Q: The target is an anti-sigma regulatory factor serine/threonine protein kinase from Methanobacteriaceae: MNSMNFKVEIDELHRLNEFILNELPHEDFMVNLIVEEIFVNIVNYSQTEYIIVNLDYKEPNLTIEFVDNGIEFNPLSKEDYEAPDSIEDAKIGGLGIHLTKEIADELDYHYEDGENHLMIVKKVE

The starting minibinder is: ERRNLVYKLTLDIDGIELIIEIRRGRLYVEARRGGEVVFSEVVPEDYDPLEPLHVVEARDIGLALFMAHFGVDDKEMRRLLRNPRVRRELYEER

Folding the sequences together gives this model.
Amino acid sequence: MNSMNFKVEIDELHRLNEFILNELPHEDFMVNLIVEEIFVNIVNYSQTEYIIVNLDYKEPNLTIEFVDNGIEFNPLSKEDYEAPDSIEDAKIGGLGIHLTKEIADELDYHYEDGENHLMIVKKVE
Amino acid sequence: ERRNLVYKLTLDIDGIELIIEIRRGRLYVEARRGGEVVFSEVVPEDYDPLEPLHVVEARDIGLALFMAHFGVDDKEMRRLLRNPRVRRELYEER
């Protein structure tokens, strides 16, 4: 298992993407989608002081855990997503978070000792 | 300088080529089937190919427009995206 701390800033996505890629045999579009959507959501809404990402790759499964000390909130608790009728109806982050619920092979959320823990398991093919 | 940079993400989704492109500060989303354009949309806002948030947003908009134009729901989209052929390019336009 490898762990990395991130600043609560969108530009940290560069470091996060590199961290993920270094753990995998190849780039995985779905993993990138999941990770980026969750990270952006935490940065925008968690009001956290820090973000910790834990990775554990045991072929073919990648386990990703996001830890923050922000407001108790499961980003995957959002309502169902409806396809937009126009460009104006398209929502940044709304689709990506919703797709994460369908894309991930396993999801778990809990709040413990002032920290949000979101775990995602995705098979990397 | 940066106005000449193009970010282009191409996804092959069930025989449909979805092209998501940030070029000259705008976001272009186009889908093709058998070389024929099925839809083409332009988002007039300023997009920077080097800004991570803009790239994430462009991808999300592109996928949302694909779902809308082809009538695809979430579960079908997951199935279609399980193993997409992906090409990602960043280059200077002349």
């Amino acid at each position: 298992m490898n762990s990395m701390n991130f600043k609560v800033e969108i530009d940290e996505l560069h470091r996060l993407n590199e961290f993920i890629l270094n753990e995998l045999p190849h780039e995985d579009f779905m993993v990138n989608l999941i990770v980026e959507e969750i990270f952006v959501n935490i940065v925008n809404y968690s009001q956290t002081e820090y973000i910790i990402v834990n990775l554990d790759y045991k072929e073919p499964n990648l386990t990703i855990e996001f830890v923050d000390n922000g407001i108790e909130f499961n980003p995957l608790s959002k309502e169902d997503y409806e396809a937009p009728d126009s460009i104006e109806d398209a929502k940044i982050g709304g689709l990506g978070i919703h797709l994460t619920k369908e894309i991930a092979d396993e999801l778990d959320y809990h709040y413990e000792d002032g920290e949000n823990h979101l775990m995602i398991v995705k098979k990397v093919e | 300088e940066r106005r000449n940079l193009v970010y282009k993400l191409t996804l092959d989704i069930d025989g449909i080529e979805l092209i998501i492109e940030i070029r000259r500060g705008r976001l272009y989303v186009e889908a093709r089937r058998g070389g024929e354009v099925v839809f083409s949309e332009v988002v007039p806002e300023d997009y920077d190919p080097l800004e991570p948030l803009h790239v994430v947003e462009a991808r999300d908009i592109g996928l949302a427009l694909f779902m809308a134009h082809f009538g695809v729901d979430d579960k079908e989209m997951r199935r279609l995206l399980r193993n997409p052929r992906v090409r990602r390019e960043l280059y200077e336009e002349r």

Where do they meet?

A: The binder's first helix runs along target L33, V40 and L95, passing acidic E36 and E37. Its second helix meets target H98 and E102, and its strands reach target F29 and I87. All structures and outcomes here are computed predictions, so real binding may differ. Each candidate is compared with the template, the best design so far.

Q: What about E to M at binder position 41, which grazes target I87?

A: The score is essentially unchanged, so the template stays. Methionine rests more fully against I87, apparently to little benefit.

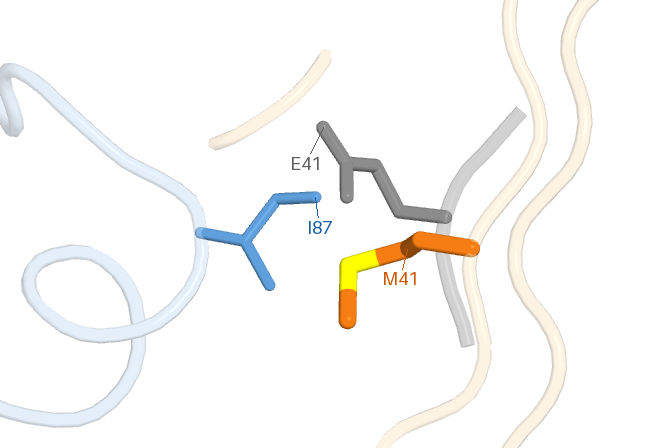
E to M at position 41 near target I87, with the old side chain gray, the new one orange and target residues blue. The close-ups each come from a single predicted structure, whose polar contacts are dashed; the description keeps to bonds found in a majority of the models.

Q: And E to V at position 57, in the first helix, with no steady target partner?

A: That candidate is far inferior by the score and has no reliable pose. The contacts don't explain this, though valine generally suits helices less well than glutamate.

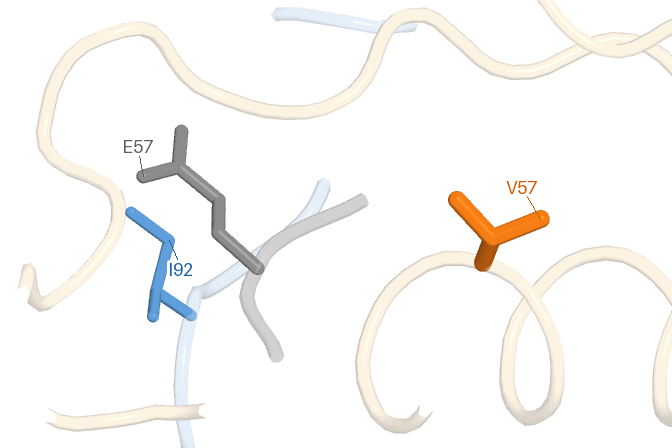
E to V at position 57, overlaid on the template's pose near target I92.

Q: Binder P52 touches target L13 and H14, while binder L63 brushes target L33, L95 and L99. What of P to Y at position 52 with L to Y at position 63?

A: Predicted binding weakens greatly, and the binder's placement becomes uncertain. The rings may crowd the first helix, but neither edit can be blamed alone.

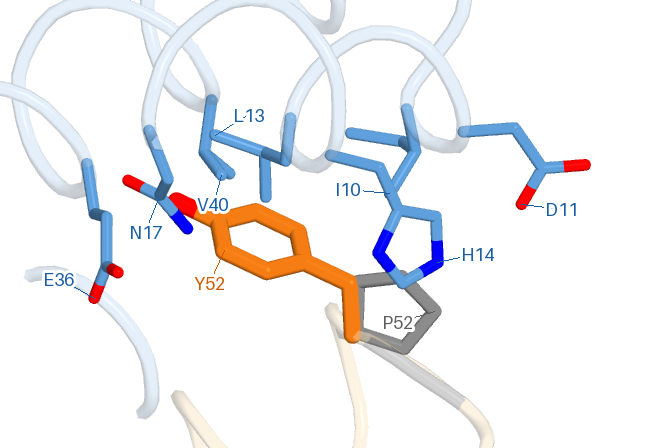
P to Y at position 52, overlaid on the template's pose near target L13 and H14.

Q: How about R to I at position 59? That arginine lies against target F29 and L33 and forms salt bridges with E36 and E37.

A: It is predicted to destabilize the complex. Isoleucine retains only F29, and new packing elsewhere probably cannot replace the salt bridges.

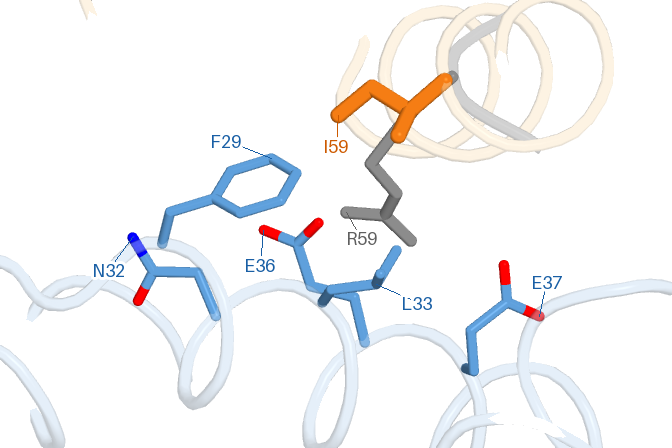
R to I at position 59, with target F29, L33, E36 and E37.

Q: Binder D60 sits near target E37, another acid. What does D to R at position 60 do?

A: It is far inferior by the score, with no dependable pose. Reversing the charge looks attractive, but a long cation might interfere with neighboring binder R59.

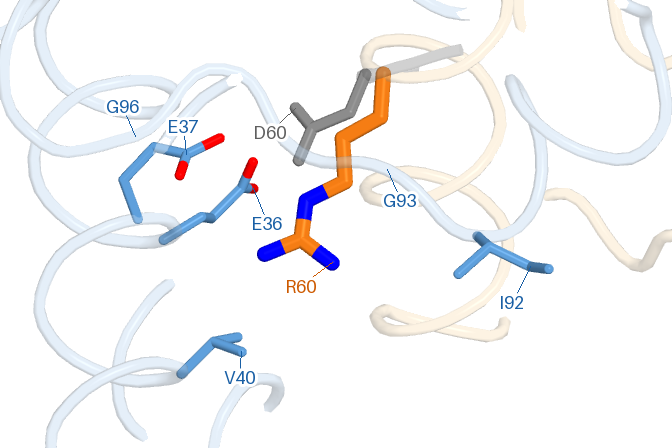
D to R at position 60, with target E36, E37 and G96.

Q: Take A to D at position 64 with R to V at position 88. The alanine touches target P84, and the arginine pairs with target E27.

A: Together they are predicted to weaken binding. Aspartate hydrogen-bonds to target Y81 and touches target P84 and L95, while valine has no steady partner. The cost could be the lost salt bridge, a charge in nonpolar surroundings, or both.

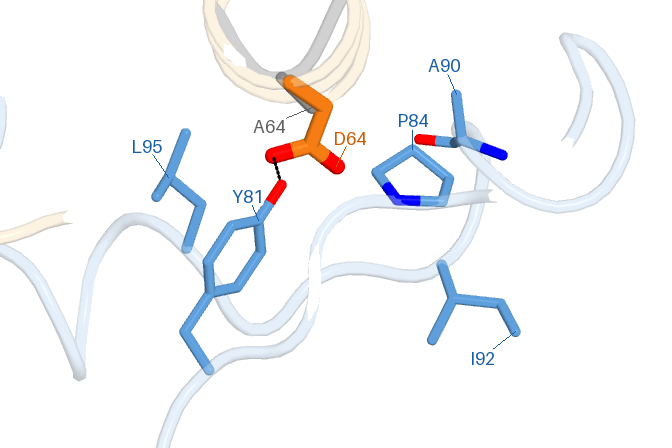
A to D at position 64, with target Y81, P84 and L95.

Q: What about R to A at position 78? This second-helix arginine touches target E102 and I103, hydrogen-bonds to the E102 backbone and pairs with D105.

A: The candidate is far superior by the score and becomes the template. Alanine keeps only the packing against E102, so contacts don't explain the gain. Perhaps a small side chain lets the helix settle more comfortably.

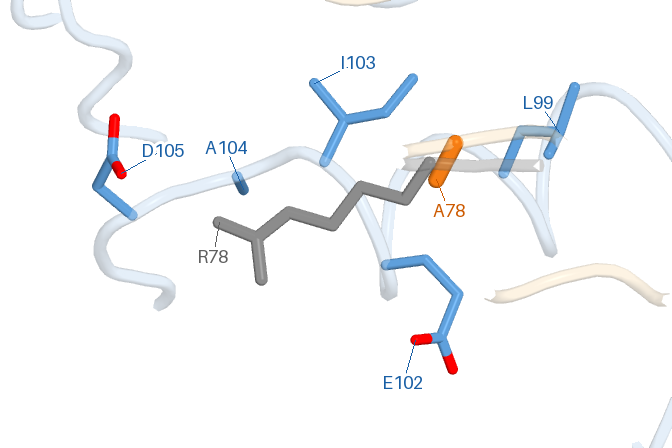
R to A at position 78, with target E102, I103 and D105.

Q: And V to K at position 56, which touches target E36, with D to H at position 60, beside target E37?

A: The pair is predicted to destabilize the complex severely. Lysine forms a salt bridge with E37 and histidine makes only glancing contacts, while binder R59 loses target E37 and L33. The new bridge may displace a more useful one, though the edits aren't separated.

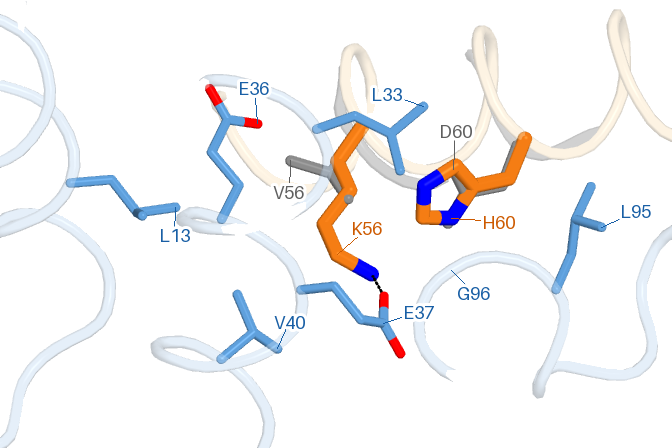
V to K at position 56 and D to H at position 60, with target L33, E36, E37 and V40.

Q: Binder D74 hydrogen-bonds to target H98 and lies near target E102. How does D to V at position 74 fare?

A: It is predicted to strengthen binding and is carried forward. Valine nestles against target H98, L99 and E102, and binder L81 also reaches L99. Nonpolar packing and relief of charge repulsion likely outweigh the lost hydrogen bond.

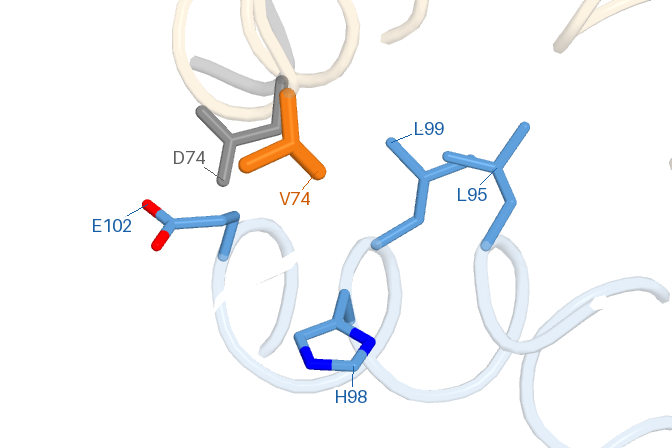
D to V at position 74, with target H98, L99 and E102.

Q: What of A to V at position 64, where alanine now touches target P84 and A90?

A: The score is about level, and the template keeps alanine. Valine adds target L95, but binder I61 and L65 lose target A90, so gains and losses may cancel.

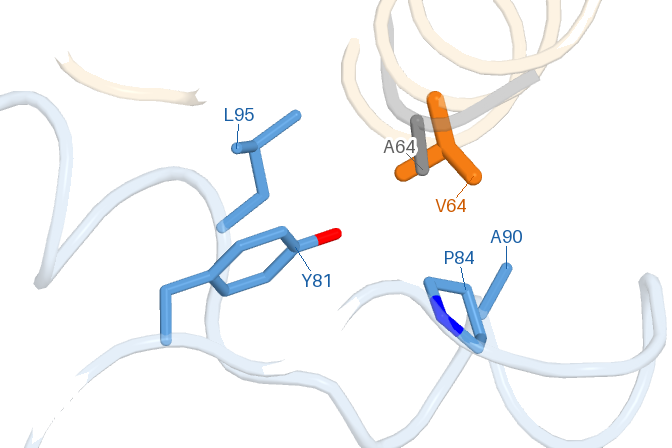
A to V at position 64, with target P84, A90 and L95.

Q: And R to Y at position 59, where arginine still spans target F29, L33, E36 and E37?

A: Modelled binding weakens sharply. Tyrosine touches L33 and hydrogen-bonds to E36 but, like isoleucine, forms no salt bridge. Both results suggest that this spot needs a positive charge.

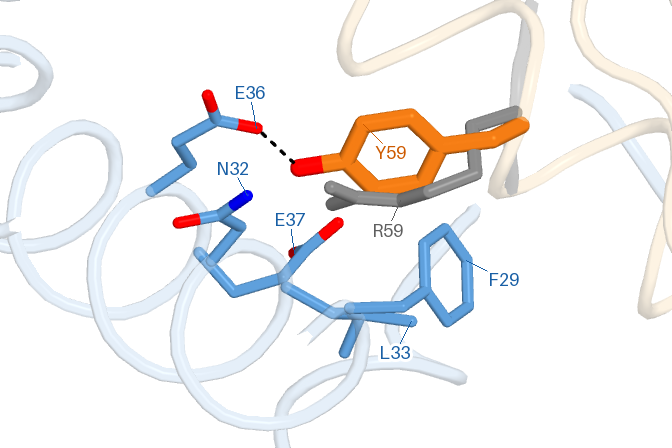
R to Y at position 59, with target F29, L33, E36 and E37.

Q: How about E to W at position 51, a loop acid close to target D11?

A: It makes no real difference to the score and isn't kept. Tryptophan lies against target I10 and D11, perhaps too peripherally for either packing or charge to matter much.

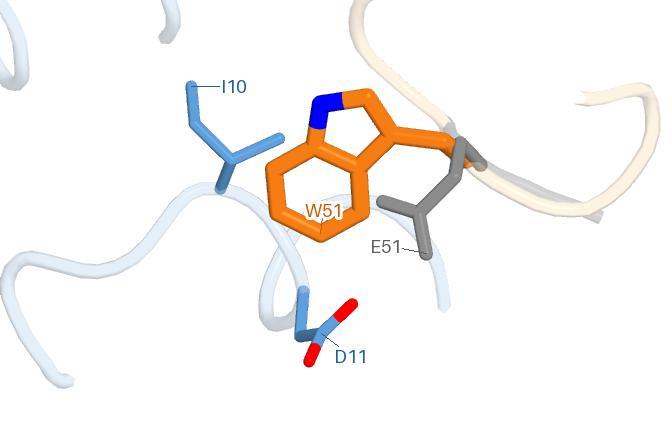
E to W at position 51, with target I10 and D11.

Q: Consider V to M at position 42, which skims target I87, with D to K at position 60, near target E37.

A: This candidate is inferior by the score. Methionine still only skims I87, while lysine pairs with E37 and binder R59 loses that bridge. Competition with R59 would fit every substitution tried at position 60, although lysine's effect isn't isolated here.

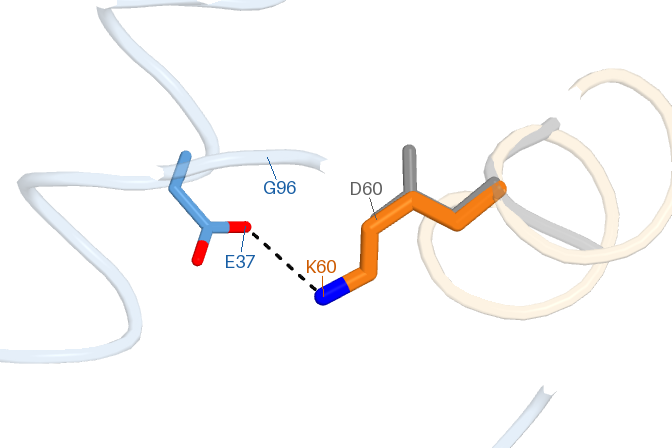
D to K at position 60, with target E37 and G96.

Q: What about A to W at position 64 with P to V at position 84? The alanine touches target P84 and A90, and the binder's proline touches target F29.

A: They are predicted to stabilize the complex, and both enter the template. Tryptophan spreads over target P84, S86, I87 and A90 and hydrogen-bonds to that proline's backbone, while valine keeps F29. The broad ring plausibly helps, but the credit belongs to the pair.

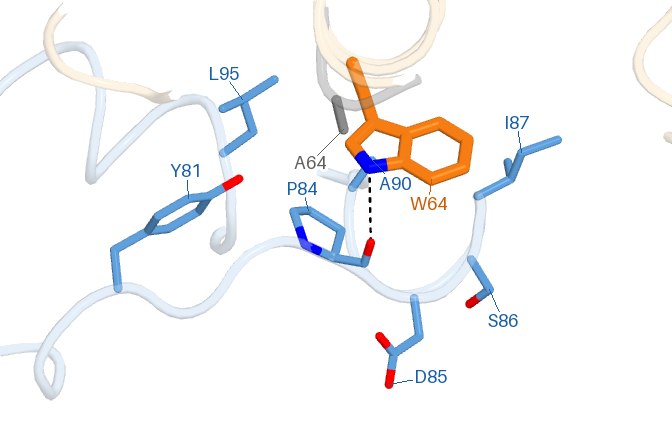
A to W at position 64, with target P84, S86, I87 and A90.

Q: And L to K at position 11, where the first strand meets target F29?

A: By the score, it is far inferior. Lysine still reaches F29, but binder V84 no longer does. A charge probably disrupts the nonpolar cluster around that ring.

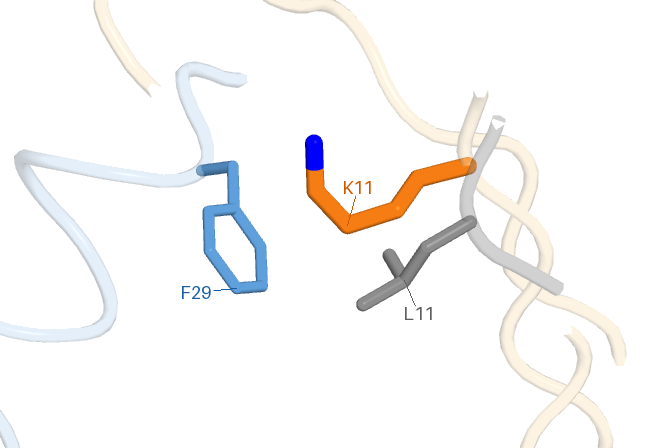
L to K at position 11, with target F29.

Q: Binder E45 pairs with target K91 near target E88, and binder L81 touches target F29 and M30. What follows from E to N at position 45 with L to P at position 81?

A: Binding is predicted to weaken greatly. Asparagine only brushes K91, proline has no steady target contact, and binder W64 loses its hydrogen bond. Proline may distort the second helix, though the lost salt bridge could also contribute.

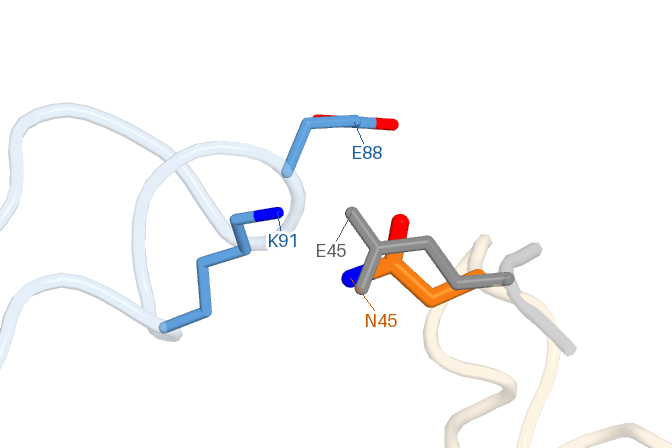
E to N at position 45, with target E88 and K91.

Q: Which design is best overall?

A: The one combining R to A at position 78, D to V at position 74, A to W at position 64 and P to V at position 84. It is far superior to the start by the score, with a confidently predicted interface: ERRNLVYKLTLDIDGIELIIEIRRGRLYVEARRGGEVVFSEVVPEDYDPLEPLHVVEARDIGLWLFMAHFGVDVKEMARLLRNVRVRRELYEER

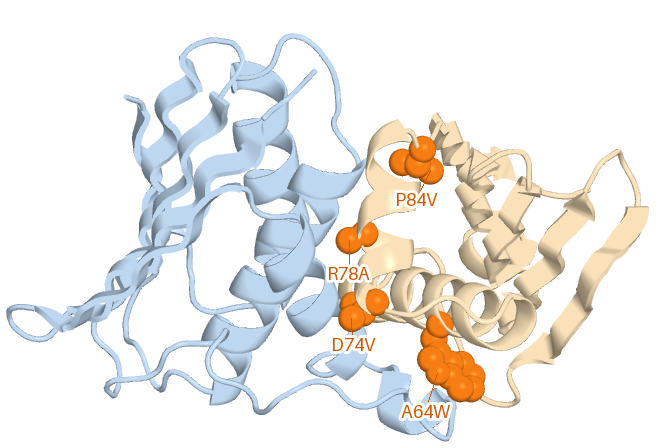
The final complex, with the target pale blue, the binder pale orange and side chains that differ from the start as orange spheres.

Q: What does this target want from a binder?

A: The predictions favor an arginine at binder position 59 bridging target E36 and E37, and nonpolar side chains at binder positions 11, 81, 84 and 86 around target F29. Facing target H98 to E102, they favor compact, uncharged residues, valine at 74 and alanine at 78. Tryptophan at 64, covering target P84 to A90, is favored at least alongside binder V84.

They disfavor new positive charges that could compete with binder R59, a charge at 11 and valine at 57. Tyrosines at 52 and 63 and proline at 81 also look risky, though that evidence comes only from paired edits.